Binding a basic patch and a hydrophobic ledge on GTP cyclohydrolase III

The surface covered by this binder on GTP cyclohydrolase III from Pyrobaculum calidifontis had two chemical characters. One part was rich in lysine and arginine, while the other offered a ledge of nonpolar side chains from two helices and a loop. All structures and outcomes described here came from computation, and none was measured in an experiment.

Target sequence: MHRVAVVTLRGYREWTESLGPRREHIIQRVQAGLHMALWRHFTSIGAFPHHTRYDAAVALVNNIPTTLIEKAVDKLKKASPVPVEYCIGTGPTPYEAYLSCGEAAGDGDNYAVLAHMDMVDSTHVTRANGPLHVYLQILHIISDLGDLCKRLGCIALYLGGDNVAVLLPEPKAAYEIAERVPVPVRVGVGVAKRPYTAFVKATKALDYLRSHGVVGVKVLK

Starting binder, a helical minibinder of 74 residues: MDYKDYFEDEEDFSEYFSAFLSVELGDIGDDAIELLKKKQDFGTLTVEDIQKFLDKNPEKLEQLLAFRKKYYGE

A model of the two together, with the target as the first chain:
Amino acid sequence: MHRVAVVTLRGYREWTESLGPRREHIIQRVQAGLHMALWRHFTSIGAFPHHTRYDAAVALVNNIPTTLIEKAVDKLKKASPVPVEYCIGTGPTPYEAYLSCGEAAGDGDNYAVLAHMDMVDSTHVTRANGPLHVYLQILHIISDLGDLCKRLGCIALYLGGDNVAVLLPEPKAAYEIAERVPVPVRVGVGVAKRPYTAFVKATKALDYLRSHGVVGVKVLK
Amino acid sequence: MDYKDYFEDEEDFSEYFSAFLSVELGDIGDDAIELLKKKQDFGTLTVEDIQKFLDKNPEKLEQLLAFRKKYYGE
Repeated sequence: MHRVAVVTLRGYREWTESLGPRREHIIQRVQAGLHMALWRHFTSIGAFPHHTRYDAAVALVNNIPTTLIEKAVDKLKKASPVPVEYCIGTGPTPYEAYLSCGEAAGDGDNYAVLAHMDMVDSTHVTRANGPLHVYLQILHIISDLGDLCKRLGCIALYLGGDNVAVLLPEPKAAYEIAERVPVPVRVGVGVAKRPYTAFVKATKALDYLRSHGVVGVKVLK
Repeated sequence: MDYKDYFEDEEDFSEYFSAFLSVELGDIGDDAIELLKKKQDFGTLTVEDIQKFLDKNPEKLEQLLAFRKKYYGE
């Protein structure tokens, strides 16, 4: 089974609205600090976290004890202007584990499977058309991935630039993603007991594809 | 010390120590621990760094093994 922690900020919207009309620069700074704390404290225990909304995040937590997740959440509270809550779900896919959050969790002892994906020729496109054009391409690709990932049981997370992380149920799903995305992509896939190590392997696989000019999927276990 | 005497492999050793550093040692303002936390934060903490630290602080190896047993049951 895959295991997902869902982290939410209670009353965050109400807090932001209390700051007055000049609030946006404060909110953006607070959100950056929350993002930094999320990544720092969750990757330290081997998780792979990311915001889905700035007042909500998901983390892949396969083979990580709940007590360590609780301690990472406690540290995250120090960066939050409002109370932080969490729930844990398990499922045959990361998406189903996310949906079952707050139910009695079974074992999340499957090896974690993550992809690190980028677009082929994004540097060339940026040089030719500017960074805004690459950003607009990414918005379109992420929208298509959302629908595809729901069917495959994946969770796609935008990392910035042209980079996407995907929480996968199994390595095979990466080939279907690569086939159906409307542009040529490189997909590095990592498999490991704990999520962040799996993502490190995914990045190594992606770097291999980049250095050899290869389009498609590479898996490192 | 040699991590192979206690842990399955390098990744396992590094992940347990990372969690141990975060959970048990993360609030201590010791200069050596702060250096390790900085290396961890910037992704430059090596197995060699961990082994040198445990060689200089053998009581911390005992604590690391107790931490593993307490939180992972191993």

On the binder's first helix, E11, D12 and E15 formed salt bridges with the target's basic patch of K193, R194 and K201. Farther along, binder S18 and A19 hydrogen-bonded to the backbone of target S44. Binder V23, F67, Y71 and Y72 gathered around target L68 on the ledge. Each candidate carried a few swaps and was compared with the working design, the best sequence up to that point.

Candidate 1, E15D/Q51E, was predicted to leave the binder about as good as before. Aspartate is one methylene shorter than glutamate, yet binder D15 kept the packing and salt bridge with target R194 and the hydrogen bond to target T197. Either acid could evidently reach these partners. Binder position 51, in the third helix, made no lasting contact in either form. The starting sequence remained the working design.

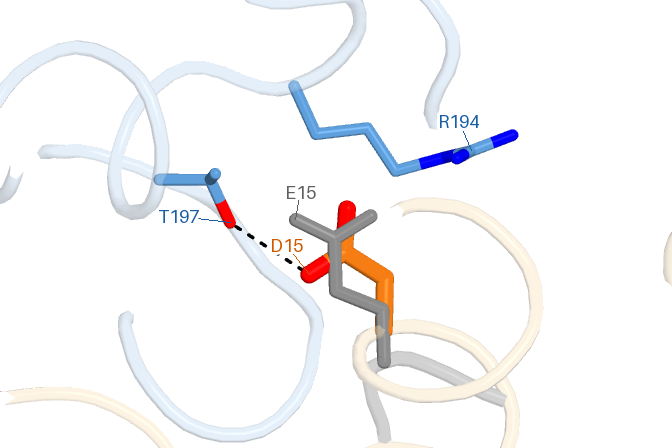
E15D beside target R194 and T197, with the old side chain in gray, the new one in orange and target residues in blue. Each close-up shows one of several predicted models, with close polar atoms joined by dashes; some don't hold up in repeat predictions, and the text doesn't count them.

In predicted binding, candidate 2, I28V/G29S/E34K, was neither a gain nor a loss. Binder positions 28 and 29 lay in a loop and 34 in the second helix, and none engaged the target steadily before or after. Salt bridges to target R194 and R40 disappeared elsewhere without an evident cost. The swaps were not kept.

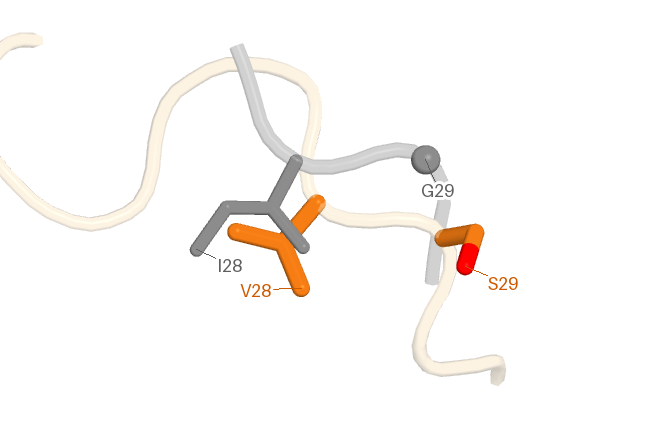
I28V and G29S, with no target residue near enough to draw.

Candidate 3, E15D/Q40R, was modelled as an affinity-neutral change. Binder D15 again preserved the contacts with target R194 and T197. In the second helix, binder Q40 had only grazed target S44, and the arginine replacing it sat near the target's own R40. Like charges repel, but this pair of swaps showed no net penalty. The working design stayed as it was.

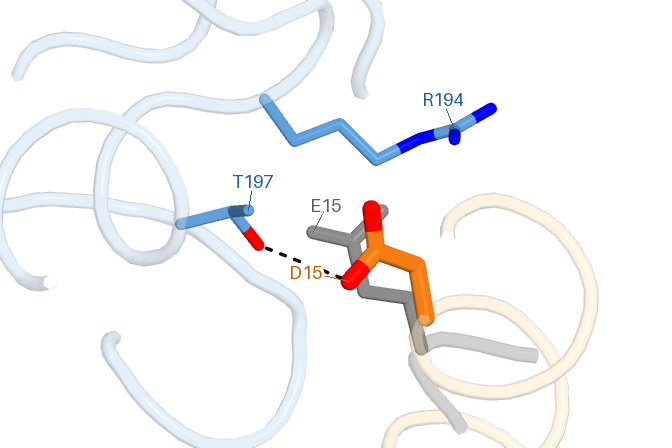
E15D with target R194 and T197.

Candidate 4, E15S/A19F, was computed to be a far worse binder and was dropped. It could not be placed reliably on the target, so only the old contacts offered clues. Serine removed the charge that had paired with target R194. Binder A19 had lain against target I45, close enough for a backbone hydrogen bond to S44, and a phenyl ring may not have fitted there. Either swap could have been responsible.

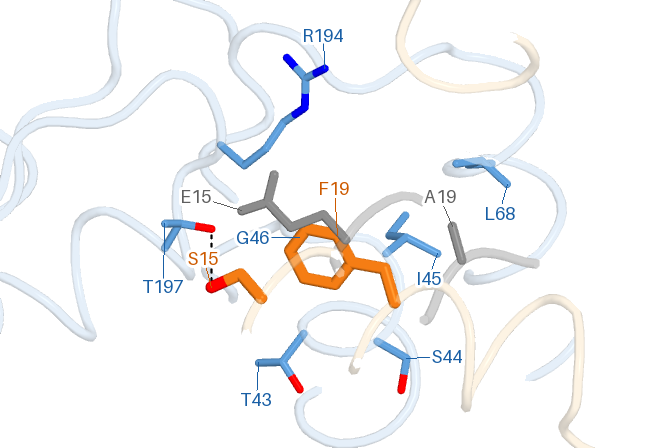
A19F and E15S among target S44, I45, L68, R194 and T197.

With candidate 5, E15D/I33V/K60R, the modelled complex seemed more tightly bound. Binder D15 retained the glutamate's partners, and V33 in the second helix settled against target S44, where isoleucine had made no steady contact. Binder position 60, in the fourth helix, remained uninvolved. New salt bridges joined binder D9, D30 and D31 to target K193, K75 and R40, respectively, although binder D41 lost its bridge and V23 lost touch with target L68. The new contacts may have helped, but no single swap could be credited. All three entered the working design.

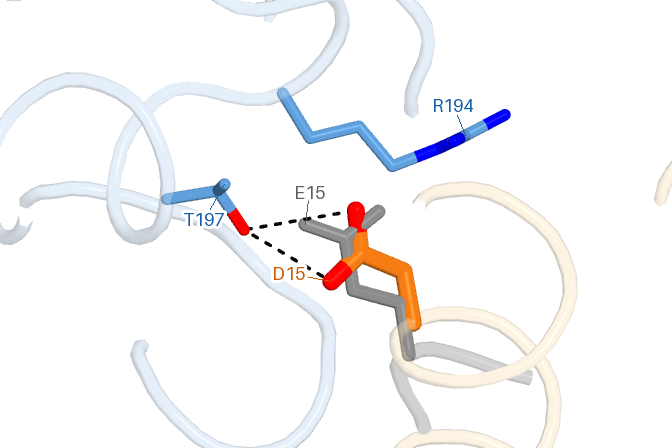
E15D next to target R194 and T197.

Candidate 6, S18N/G29S, was expected to make the binder slightly stronger. Binder S18 had hydrogen-bonded to the backbone of target S44, whereas N18 only brushed that residue, and loop position 29 stayed out of contact. Elsewhere, binder S22 gained a hydrogen bond to target S44, and binder V23 and D41 recovered their lost contacts, while some contacts with target K193 and R194 lapsed. This mixed exchange did not clearly explain the small gain. Both swaps were carried forward.

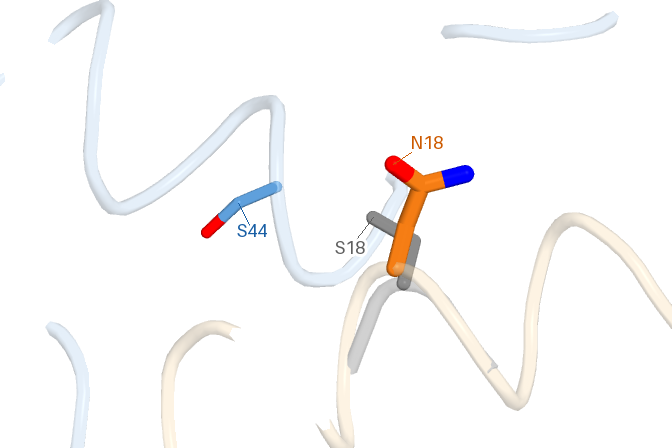
S18N beside target S44.

In computed binding, candidate 7, E34K/L54F, neither advanced nor set back the working design. These positions, in the binder's second and third helices, had no regular target partner before or after. That probably explained why a charge reversal and a larger hydrophobic side chain mattered so little. Neither was kept.

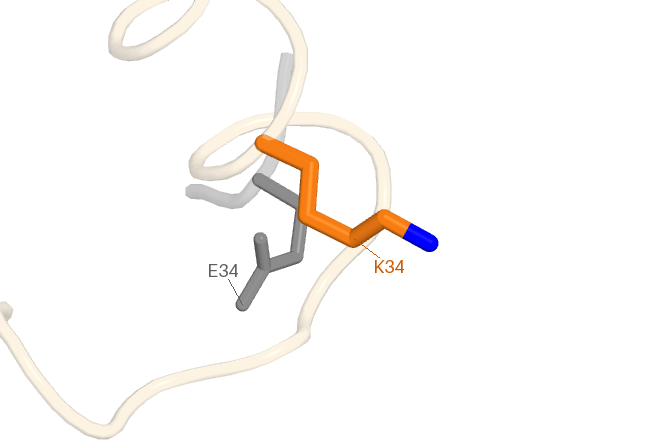
E34K, with no target residue close enough to show.

Candidate 8, E11Y/Y72I, sharply reduced predicted affinity and was discarded. No dependable bound arrangement emerged. Binder E11 had rested on target T197 and paired with K201, a salt bridge that tyrosine cannot make. In the fourth helix, binder Y72 had covered target P65 and L68, which a shorter, branched isoleucine might reach poorly. Both parts of the interface were altered at once, so the blame could not be divided.

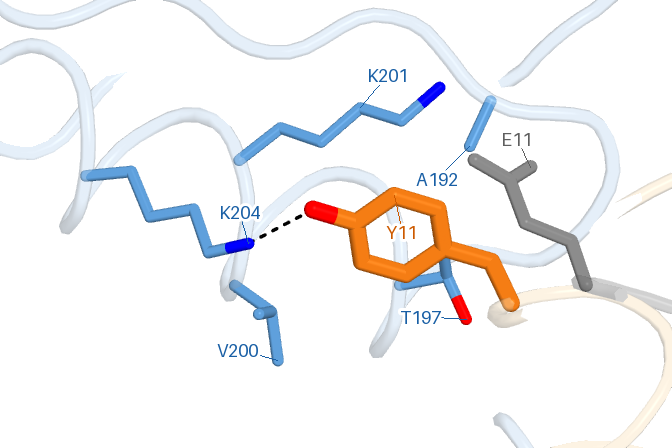
E11Y with target A192, T197, V200, K201 and K204.

Candidate 9, D12W/Y72V, was predicted to bind far worse than the working design and was also set aside. Its position on the target was uncertain. Binder D12 had bridged both K193 and R194 of the target, and tryptophan replaced that charge with bulk. Valine at binder position 72 offered much less surface to target P65 and L68. Either loss was a plausible cause.

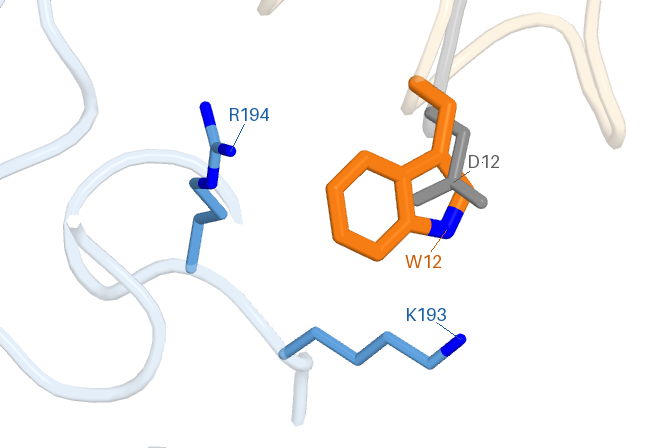
D12W beside target K193 and R194.

With candidate 10, D15Q/D41S, the computed complex seemed much more loosely bound. Binder Q15 gave up target R194 and T197, instead hydrogen-bonding to the backbone of target S44 and leaning on G46. In the second helix, binder S41 scarcely reached target R40, with which aspartate had formed a salt bridge. Bridges to target K193 and K201 also vanished, despite a new one to K204. Removing two acids together appeared to unsettle the wider charge network, and the swaps were rejected.

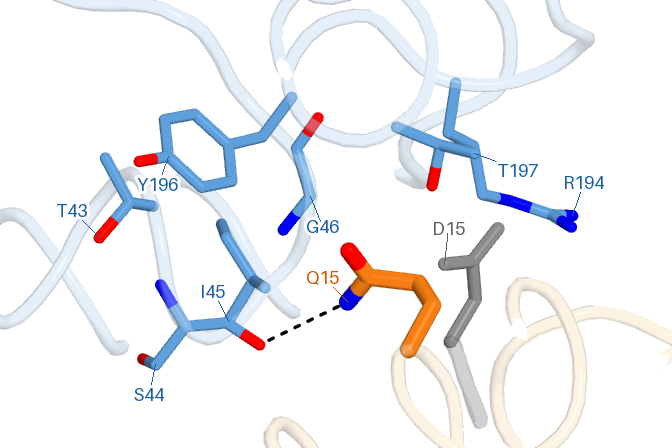
D15Q among target S44, G46, R194 and T197.

Candidate 11, D12Y/D15Y, was expected to leave the binder far weaker and was not kept. No trustworthy placement was found. The two binder aspartates, about one helical turn apart, had both paired with target R194. Tyrosines can hydrogen-bond but normally carry no charge, so the likely problem was that this arginine lost both acidic partners together.

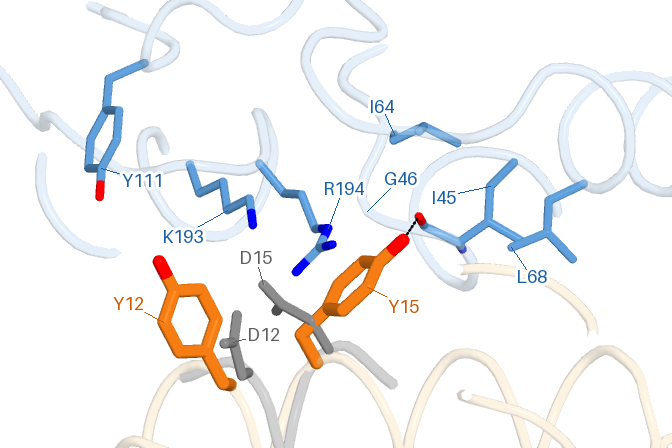
D15Y and D12Y with target residues including I45, K193 and R194.

For predicted binding, candidate 12, S29G/K37Q, was neither a step forward nor a step back. It restored the binder's loop glycine and removed a charge from the second helix, at positions that held no steady contact either way. Binder Y71 lost its packing against target K71 without apparent consequence. The working design kept S29 and K37.

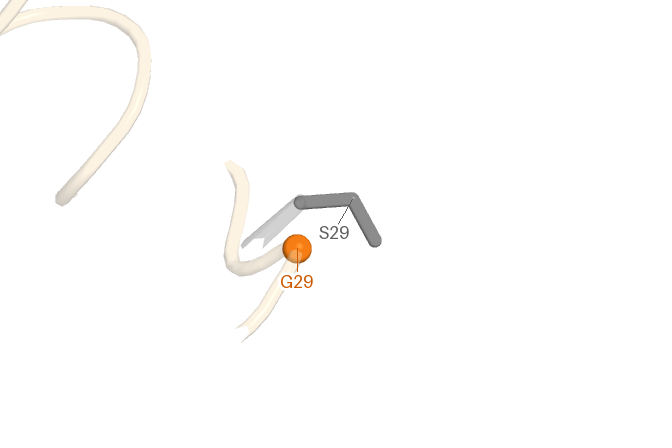
S29G, with no target residue within drawing distance.

Candidate 13, E11W/Y71K, was modelled as an affinity-reducing change. Binder W11 spread across target T197, V200, K201 and K204 but gave up the salt bridge to K201. Binder Y71 had lain against target T67, L68 and K71, whereas its lysine replacement touched only L68. Binder A19 also lost contact with target I45. The tryptophan's added packing apparently did not make up for these losses, and the pair was dropped.

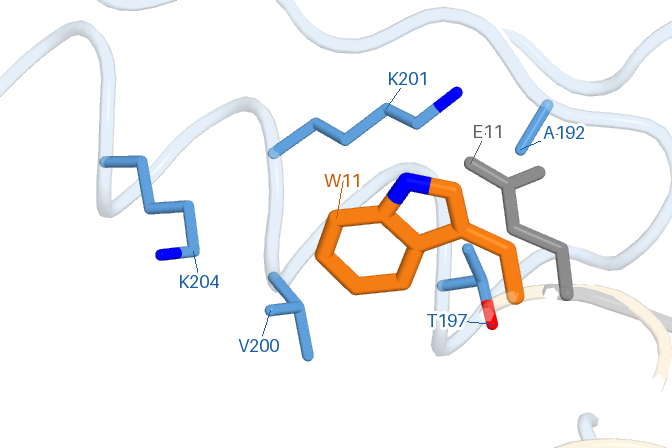
E11W with target A192, T197, V200, K201 and K204.

Candidate 14, D15Y/Y72F, was computed to bind about as well as the working design. Binder Y15 lost the salt bridge to target R194 and the hydrogen bond to T197, but still lay against R194 and added packing and a backbone hydrogen bond with target I45. These may have compensated, even as binder A19 and S22 lost contacts around target S44. Binder F72 still covered target P65 and L68, suggesting that the ring mattered more there than the hydroxyl. Neither swap was adopted.

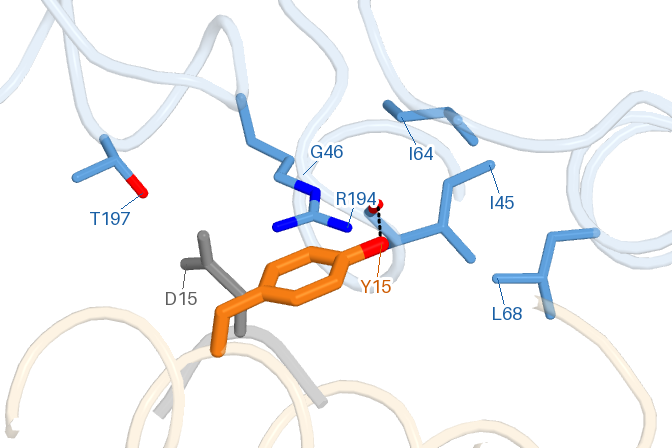
D15Y among target I45, G46, R194 and T197.

With candidate 15, D15W/S22Y/D41Q, the predicted complex seemed far more loosely bound, and its geometry could not be settled. Binder D15 and D41 had formed salt bridges to target R194 and R40, and the small binder S22 had hydrogen-bonded to target S44. Lost charge, crowding by two large rings on the first helix, or both could have caused the decline. The working design was unchanged.

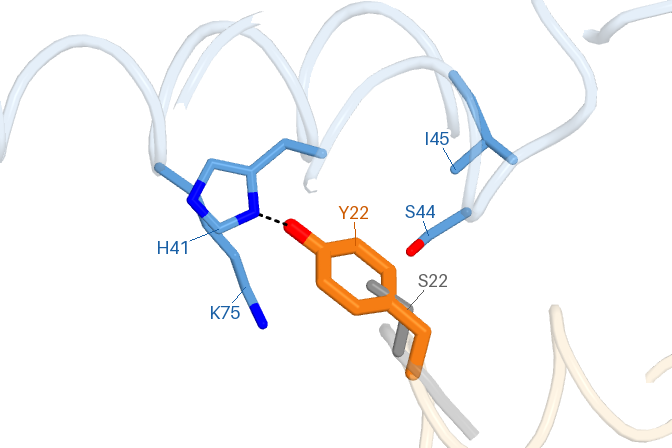
S22Y with target H41, S44, I45 and K75.

Candidate 16, E34K/E74K, was predicted to make the binder stronger. Neither position 34 nor the binder's terminal residue 74 touched the target steadily in either form, although binder D9 regained its salt bridge to target K193. Direct contacts at the swapped positions did not explain the gain, and E34K had earlier appeared in two neutral combinations. Both lysines joined the working design.

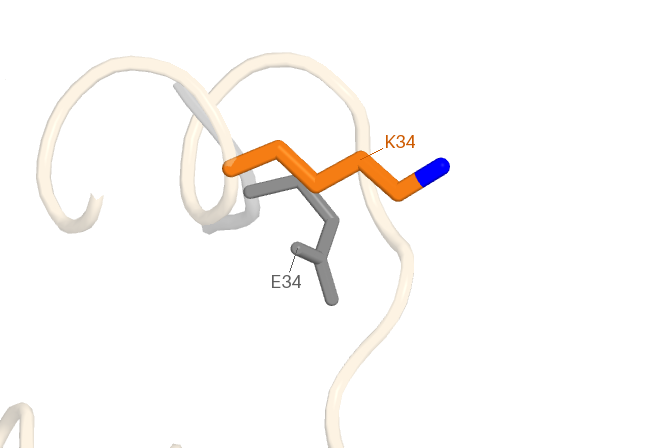
E34K, with no target residue near enough to appear.

In modelled binding, candidate 17, Q40R/Q51E, was an improvement over the working design. Binder position 40 lost its faint touch on target S44, and position 51 remained out of contact. Binder E11 gained packing against target A192 and a hydrogen bond to the backbone of K193, while binder A19 lost its contacts with target S44 and I45, and binder S22 a backbone hydrogen bond to target K75. Any benefit was presumably indirect, and both swaps had been part of neutral candidates on the starting sequence. Both were carried forward.

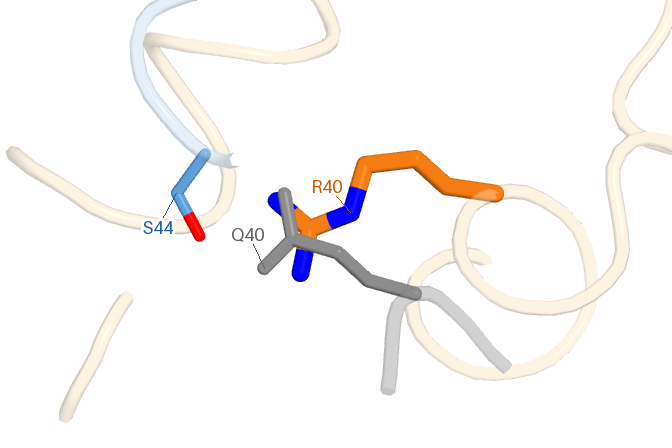
Q40R near target S44.

Candidate 18, D5E/D15Y, lowered predicted affinity and was not kept. Binder position 5, in a loop, had no steady partner either way. Binder Y15 again traded its salt bridge and its bond to target T197 for contacts with target I45. This time binder D9 and E11 also lost their contacts with target K193 and, for E11, A192. The contrast with candidate 14 suggested that tolerance of this tyrosine depended on the rest of the sequence.

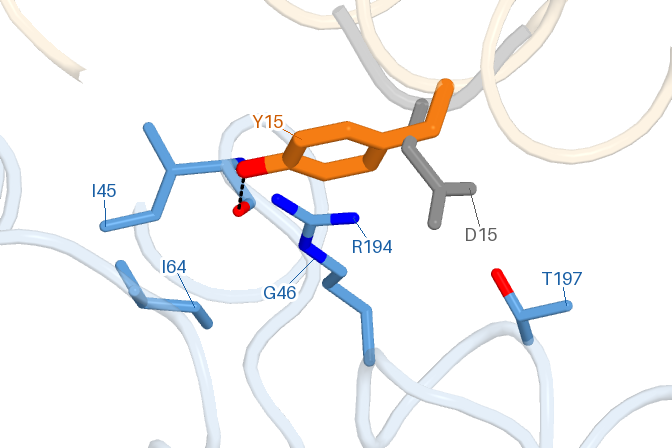
D15Y with target I45, G46, I64, R194 and T197.

The best design overall was candidate 17, which was predicted to bind far better than the start. It carried E15D/S18N/G29S/I33V/E34K/Q40R/Q51E/K60R/E74K.

Final sequence: MDYKDYFEDEEDFSDYFNAFLSVELGDISDDAVKLLKKKRDFGTLTVEDIEKFLDKNPERLEQLLAFRKKYYGK

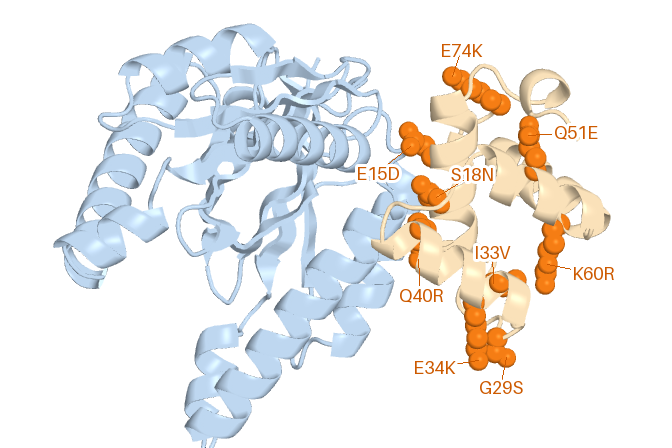
The whole final complex, with the target in pale blue, the binder in pale orange and side chains that differ from the start as orange spheres.

Against the basic patch, the predictions favored a cluster of acids. Binder D9, E11, D12 and D15 served target K193, R194 and K201, with D15 also hydrogen-bonding to T197. Either acid suited position 15, while tyrosine there was tolerated in only one combination. On the ledge, the favored design kept binder V23, F67, Y71 and Y72 around target L68, with aromatic rings at 71 and 72, and phenylalanine appeared acceptable at 72. Near target S44, it retained small residues at binder positions 19 and 22.

The predictions argued against combinations that removed several interface acids, replaced an acid while also removing a ring from the ledge, or replaced one while adding bulk near target S44. Because swaps always came in groups, these warnings applied more firmly to the combinations than to any one residue. The predicted gains came from candidates that preserved the acidic cluster and the aromatic rings while changing mostly the residues around them.